# Reshaping a nanobody against the bacterial UPF0225 protein A2512_02655

The starting design is a nanobody whose CDR3 lies across strands, helices and loops of bacterial UPF0225 protein A2512_02655, with CDR1, CDR2 and framework residues alongside.

Target sequence, possibly a single domain: MSKKEKVGLCPCGTGLKFAECCGPFLEGSQLAPTAEALMRSRYTAFAVQNVPYLLRSWHRRTRPADLDLDDQAGFVWHGIEVLETEGGGQGEQNGVVEFAANFSGHGQEHRLHERAQFVCEEGQWLYVDGKVNPGRVPVTSEKIGRNEPCPCGSGKKYKKCCQPG

Starting nanobody: QVQLVESGGGLVQAGGSLRLSCGASGTSSRFLLAGWYRQASGKQRELVASILFDDVLNYADSVKGRFTISRDNAKNTVYLQMNSLKPEDTAVYYCKATRSLFSSSDAYWGQGTQVTVSS

The predicted pose of the binder on its target:
Amino acid sequence: MSKKEKVGLCPCGTGLKFAECCGPFLEGSQLAPTAEALMRSRYTAFAVQNVPYLLRSWHRRTRPADLDLDDQAGFVWHGIEVLETEGGGQGEQNGVVEFAANFSGHGQEHRLHERAQFVCEEGQWLYVDGKVNPGRVPVTSEKIGRNEPCPCGSGKKYKKCCQPG
Amino acid sequence: QVQLVESGGGLVQAGGSLRLSCGASGTSSRFLLAGWYRQASGKQRELVASILFDDVLNYADSVKGRFTISRDNAKNTVYLQMNSLKPEDTAVYYCKATRSLFSSSDAYWGQGTQVTVSS
Repeated sequence: MSKKEKVGLCPCGTGLKFAECCGPFLEGSQLAPTAEALMRSRYTAFAVQNVPYLLRSWHRRTRPADLDLDDQAGFVWHGIEVLETEGGGQGEQNGVVEFAANFSGHGQEHRLHERAQFVCEEGQWLYVDGKVNPGRVPVTSEKIGRNEPCPCGSGKKYKKCCQPG
Repeated sequence: QVQLVESGGGLVQAGGSLRLSCGASGTSSRFLLAGWYRQASGKQRELVASILFDDVLNYADSVKGRFTISRDNAKNTVYLQMNSLKPEDTAVYYCKATRSLFSSSDAYWGQGTQVTVSS
């Protein structure tokens, strides 16, 4: 299924309604309680192009001065799958969320594997940085050339690269 | 430090062609999303074309059928082939490339190259 077409479901793919999932975080009535919750809320913010939320949930050290999402405007976002977490729980101060992002553009479906780092400062989880994780194989071969160099820059073919992590 | 350098701009008559190149230096990492933007004098910058790591392409309606974006992963270079150029294509063309869809700290811009199309 390229995109869930049901009205009101959260773009992050939990199957919950937006108001019961990421909505309170994007609206600012609640802070994300874990690194995973923050990652899901940021994915949702990318899907709905909520630039203010993305900027205020970004750690100051890595926050861009300006965020241009025009080159992503044509994407249809199908949710994320959280693959692994390291820390990031309530009361903790550091977290890593490894996830696969599903989206489509121009009739092709894509699955990207990323590893994101988070810190909690003054009770607020903040996104620090993320990288494509070459240690996960297979992510998907449908829209990604199997013999092309991996986008992580390792020099290995995509099909063999995102796993050695 | 990562740098994007555009080349291939210049002056061309209407109906002519140009090929822009955007080469990356300071990184061995591949870009996940790359594209070309343009800004005409006194106008806002607009997306012209973009390419995902798996060659999924996107074009502005104004350039469909005339412009082609492509890339060479081995050279870490992105191209824009511009055919059937019109005076309204006159602009500074900028390359943008990112290594992550979710982190603009890995997004980079070139300094731009001028394309001028005369009638």

Binder L101 and F102 sit among the target's aromatic side chains, CDR2 meets target H106 and H110, and binder K96 pairs with target D71. Numbering is sequential along each chain, and residues belong to the binder unless marked as the target's.

All structures are computed, and every statement about binding rests on prediction rather than measurement. Each variant is made from the running best and compared with it.

## 1. S103→N

Problem: S103 in CDR3 touches target Y127 and hydrogen-bonds to target D129. What does asparagine do?

Solution: Predicted affinity increases, and the swap is kept. N103 retains both contacts and adds a hydrogen bond to the target's G130 backbone, probably through its longer reach. Framework R45 gains a salt bridge with target D66.

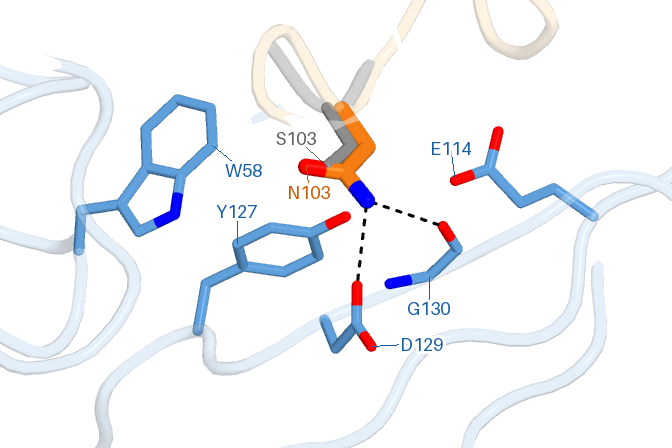
S103→N, with the old side chain gray, the new one orange, and target residues including Y127, D129 and G130 blue. Throughout, dashed lines are the polar contacts of just the one model drawn; the discussion ignores those that don't recur across predictions.

## 2. L32→I

Problem: L32 in CDR1 rests against target L112. How does its isomer fare?

Solution: Predicted affinity holds steady, and leucine stays. I32 touches target L112 and V132, apparently doing much the same job.

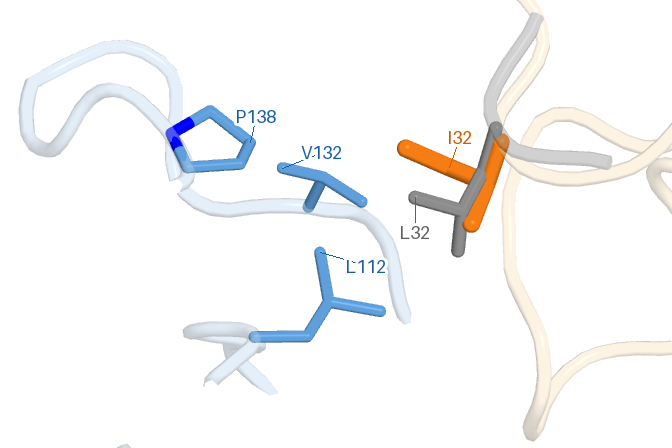
L32→I with target L112, V132 and P138.

## 3. D106→H

Problem: D106 in CDR3 grazes target K131. What follows from histidine?

Solution: The modelled interaction gets weaker, although H106 hydrogen-bonds to target D129. Losing a negative charge near the target's lysine may outweigh that bond.

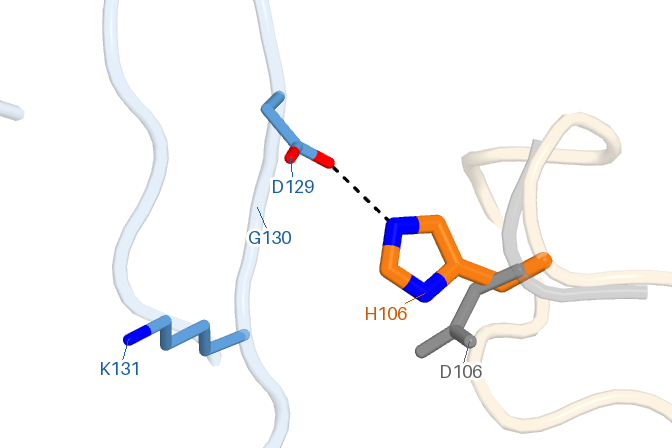
D106→H with target D129, G130 and K131.

## 4. L32→W/R99→Q/S104→R

Problem: L32 contacts target L112, while in CDR3, R99 brushes target V132 and S104 meets target P64. What if all three change?

Solution: Predicted affinity decreases sharply. W32 reaches target F75, F103 and V132, Q99 stays peripheral, and R104 pairs with target D71, but framework contacts with target D66, D68 and D71 vanish. Added bulk may displace the framework, though no single swap can be blamed.

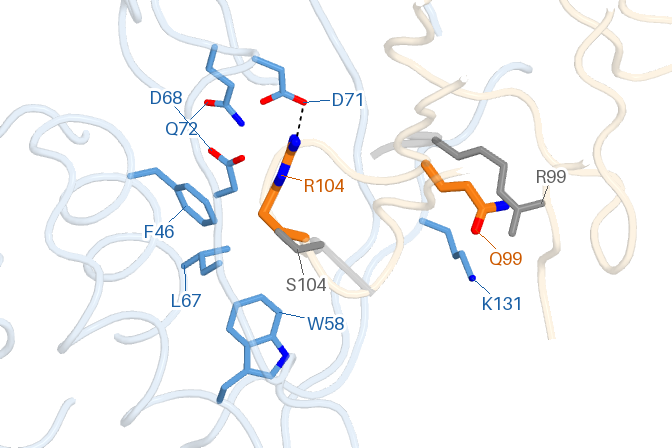
S104→R and R99→Q with target L67, D71 and K131.

## 5. L101→I

Problem: L101 nestles against target Q72, F75, W77, F103 and L112. Does moving its branch point matter?

Solution: By the model, this variant is far less likely to bind. I101 keeps most contacts, but R45 loses target D66 and F102 loses target E114. Branching beside the backbone may strain the loop, though the contacts hardly explain so large a drop.

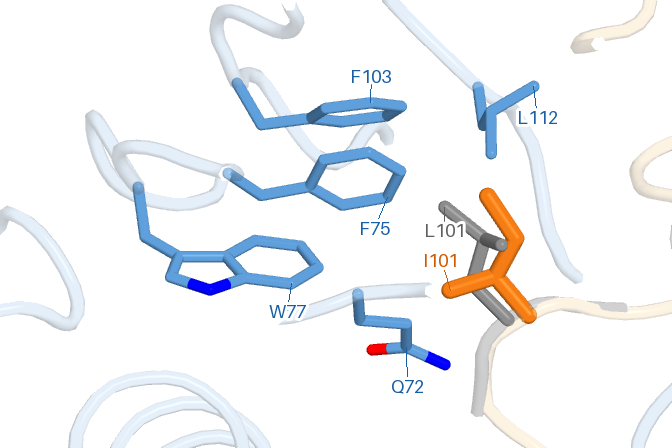
L101→I with target F75, W77, F103 and L112.

## 6. V56→Q/K96→R/L101→Q

Problem: V56 in CDR2 touches target H106 and Q108, K96 bonds to target D68 and D71, and L101 occupies the aromatic patch. How do these swaps combine?

Solution: The modelled interaction gets much weaker, and no reliable placement emerges. A polar amide at 101 plausibly suits its greasy surroundings poorly, but its effect is not isolated.

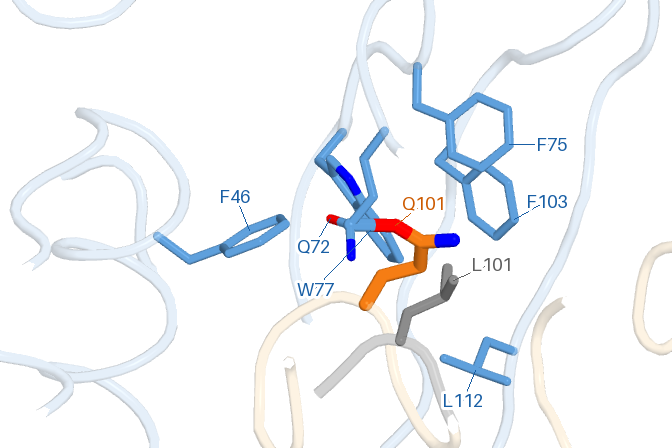
L101→Q with target F75, W77 and F103.

## 7. F102→Y

Problem: F102 fills a pocket of target Y43, F46, W77, F99, A101 and E114. What does an added hydroxyl do?

Solution: Predicted affinity decreases steeply. Y102 hydrogen-bonds to target E114, but the nanobody shifts and loses framework contacts with target D66, D68 and D71. The pocket seemingly cannot take the hydroxyl without rearranging the interface.

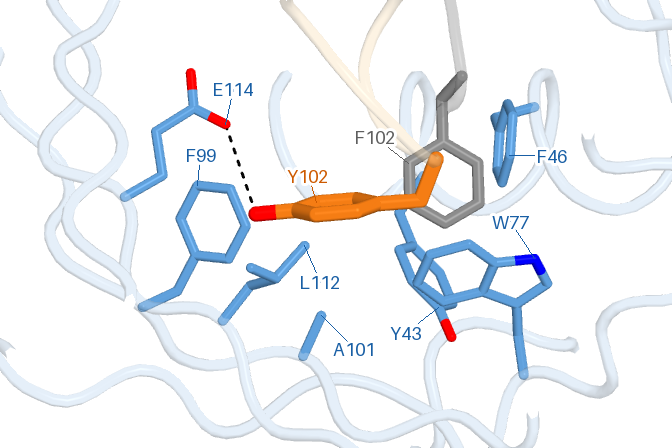
F102→Y with target Y43, W77 and E114, the old binder laid onto the new pose.

## 8. L32→F

Problem: L32 leans on target L112. How does an aromatic ring compare?

Solution: The variant is less likely to bind, by the model. F32 adds contact with target F103, but the pose moves and R45's salt bridge breaks. The ring is probably too bulky here.

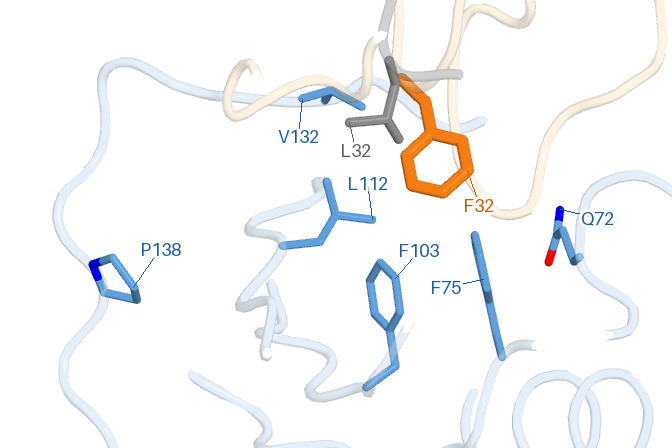
L32→F with target F103, L112 and V132.

## 9. F53→W/V56→S/L57→T

Problem: In CDR2, F53 touches target H110 and P138, V56 meets target H106 and Q108, and L57 skims target H106. What comes of a larger ring and two small polar residues?

Solution: The modelled interaction gets stronger, and all three swaps carry forward. W53 lies against target F103, H110 and L112, while T57 remains marginal. Target H106 gains hydrogen bonds with S50 and the S56 backbone, plus contact with L52. The loop may fit more closely, with the credit belonging to the set.

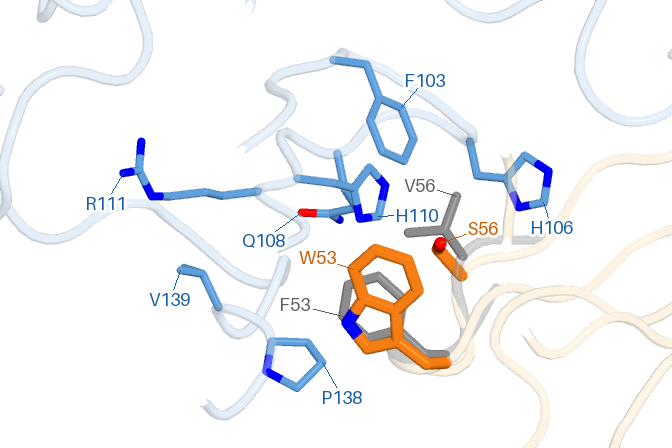
F53→W and V56→S with target F103, H106, Q108 and H110.

## 10. L52→I

Problem: L52 in CDR2 contacts target F75, H106 and H110. What happens with isoleucine?

Solution: Predicted affinity decreases. I52 keeps those neighbors and adds target G105, so the contacts leave the loss unexplained.

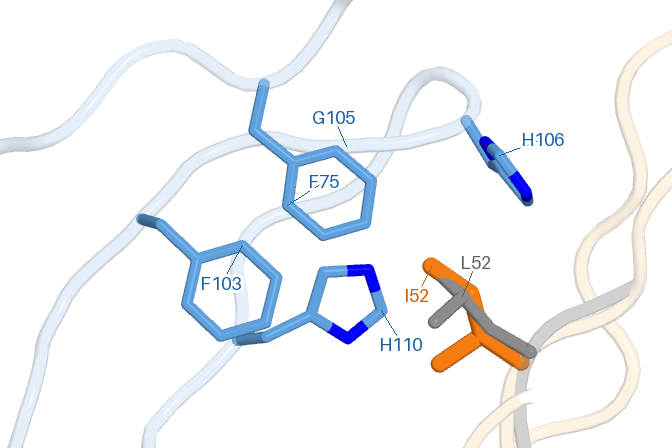
L52→I with target F75, G105, H106 and H110.

## 11. S105→Q

Problem: S105 in CDR3 only just reaches target T62 and D129. What does a longer side chain change?

Solution: The modelled interaction is about as strong, and serine stays. Q105 settles against target T62, a contact that seems to add little.

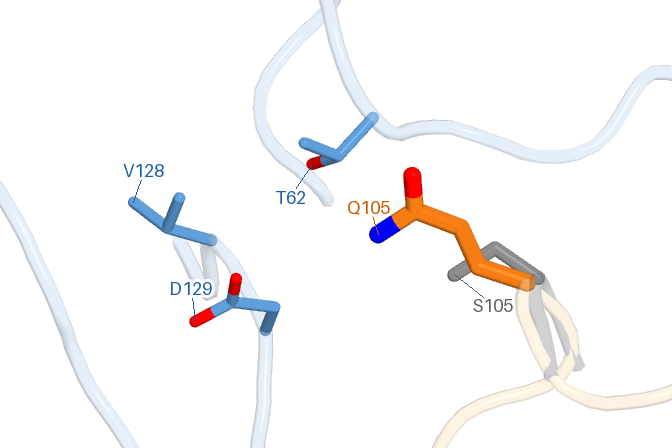
S105→Q with target T62, V128 and D129.

## 12. R30→I

Problem: R30 in CDR1 has no lasting target contact. What if it turns hydrophobic?

Solution: Predicted affinity is essentially unchanged, and the running best stands. I30 also finds no steady partner, which likely explains the indifference.

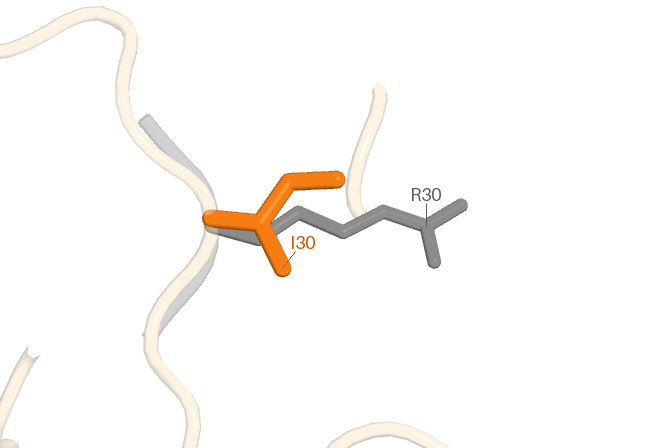
R30→I, with no target residue near enough to draw.

## 13. S104→G

Problem: S104 sits against target P64. What does removing its side chain do?

Solution: The variant is more likely to bind, by the model, and becomes the running best. G104 merely brushes target W58, P64 and L67, but new hydrogen bonds join the L101 backbone to target E114 and S105 to the target's T62 backbone. Glycine may let the loop settle.

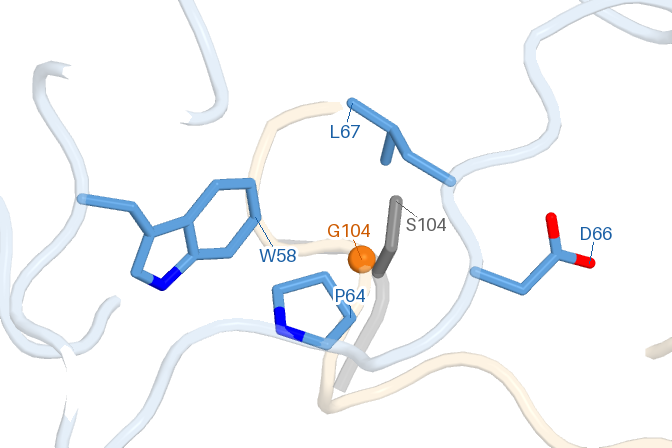
S104→G with target W58, P64 and L67.

## 14. F102→V

Problem: F102 still touches target Y43, F46, W77, F99, A101 and E114. How does a smaller hydrophobic residue fare?

Solution: The modelled interaction gets far weaker. V102 reaches only target Y43, W77 and F99, probably leaving the pocket underfilled.

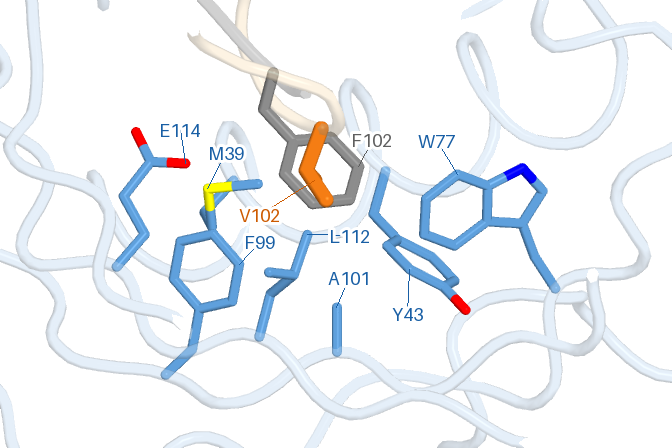
F102→V with target Y43, W77, F99 and A101.

## 15. S50→A

Problem: S50 in CDR2 hydrogen-bonds to target H106. What happens without its hydroxyl?

Solution: Predicted affinity stays about level, and serine remains. A50 scarcely contacts the histidine, suggesting that the bond is dispensable.

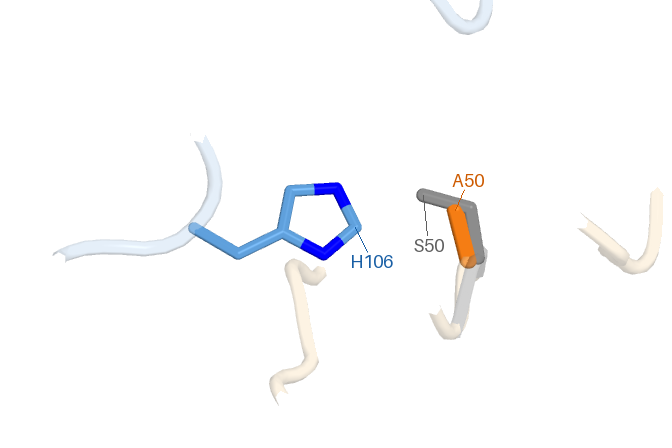
S50→A with target H106.

## 16. L101→M

Problem: The L101 side chain now touches target Q72, F103 and L112. How does methionine compare?

Solution: By the model, binding is about equally likely, so leucine stays. M101 keeps the backbone bonds to target Q72 and E114 and touches target Q72, W77 and L112. Being hydrophobic and unbranched, it may adapt where isoleucine cannot.

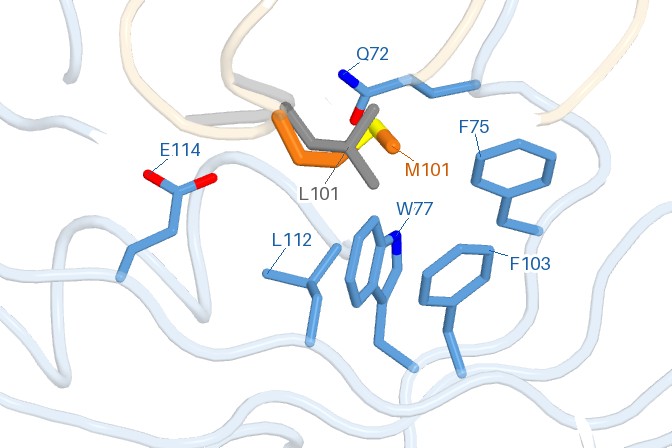
L101→M with target Q72, W77, L112 and E114.

## 17. L33→R

Problem: L33 in CDR1 rests on target D71. What does a positive charge do here?

Solution: Predicted affinity decreases greatly. R33 forms a salt bridge with target D71, while K96 and Y37 lose their bonds to that residue. Arginine appears to displace existing partners.

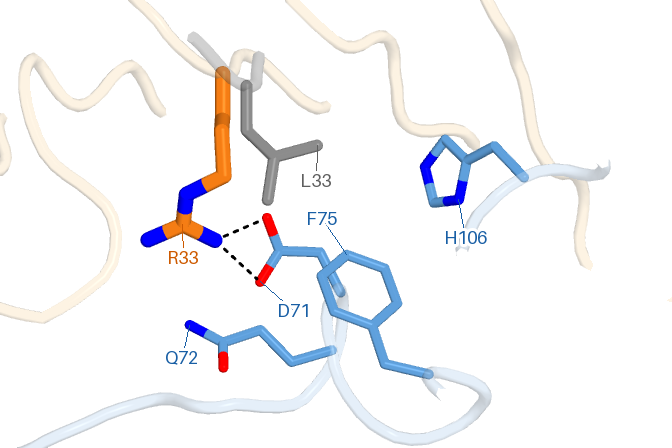
L33→R with target D71, Q72 and F75.

## 18. L33→H/L52→Y/S105→W

Problem: L33 touches target D71, L52 meets target F75, H106 and H110, and S105 bonds to the target's T62 backbone. What if each gains a ring?

Solution: The variant is much less likely to bind, by the model. Its position on the target is uncertain, so crowding is only a guess and no swap can be singled out.

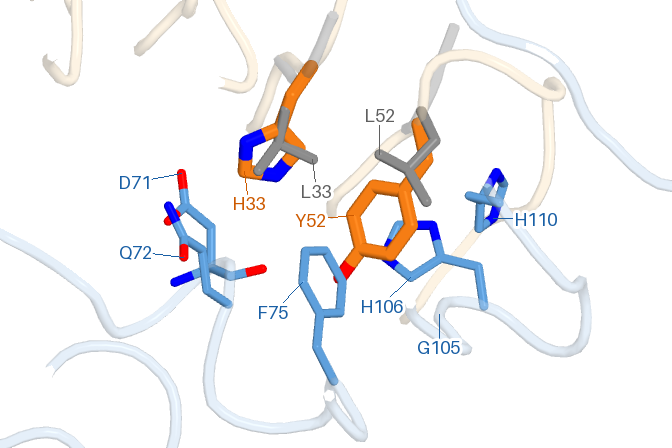
L52→Y and L33→H with target D71, F75 and H106, the variant laid onto the earlier design's pose.

## The overall best design

Variant 13 is the overall best, carrying F53→W/V56→S/L57→T/S103→N/S104→G. Its interface is confidently modelled, and its predicted affinity is far above the start's.

Final nanobody: QVQLVESGGGLVQAGGSLRLSCGASGTSSRFLLAGWYRQASGKQRELVASILWDDSTNYADSVKGRFTISRDNAKNTVYLQMNSLKPEDTAVYYCKATRSLFNGSDAYWGQGTQVTVSS

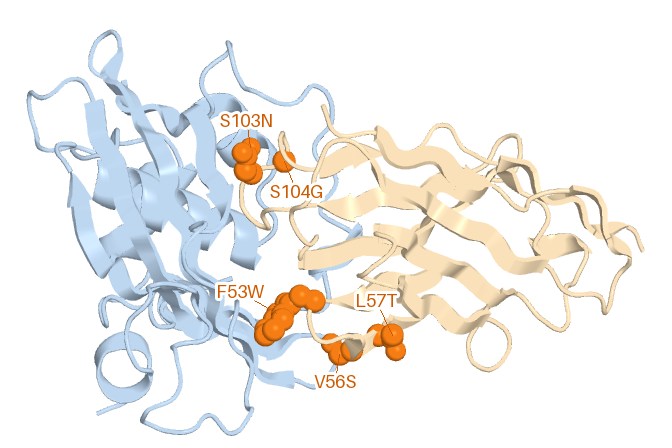
The final complex, with the target pale blue, the binder pale orange and side chains that differ from the start as orange spheres.

## What this target wants

The predictions favor a closely fitted hydrophobic pair in CDR3: phenylalanine at 102 in the target's aromatic pocket, and leucine or methionine at 101. Next to them, they favor asparagine at 103, bonding to target D129 and G130, and glycine at 104.

Around this core, they favor leucine or isoleucine at 32, leucine at 33 and 52, and W53, S56 and T57 as a set. Binder Y37, R45 and K96 supply hydrogen bonds and positive charge to the target's acidic D66, D68 and D71. Positions 30, 50 and 105 tolerate the single swaps tried.

The predictions disfavor tyrosine or valine at 102, isoleucine at 52 or 101, phenylalanine at 32, arginine at 33 and histidine at 106. A new local contact is a poor trade when it unsettles those along the target's acidic stretch.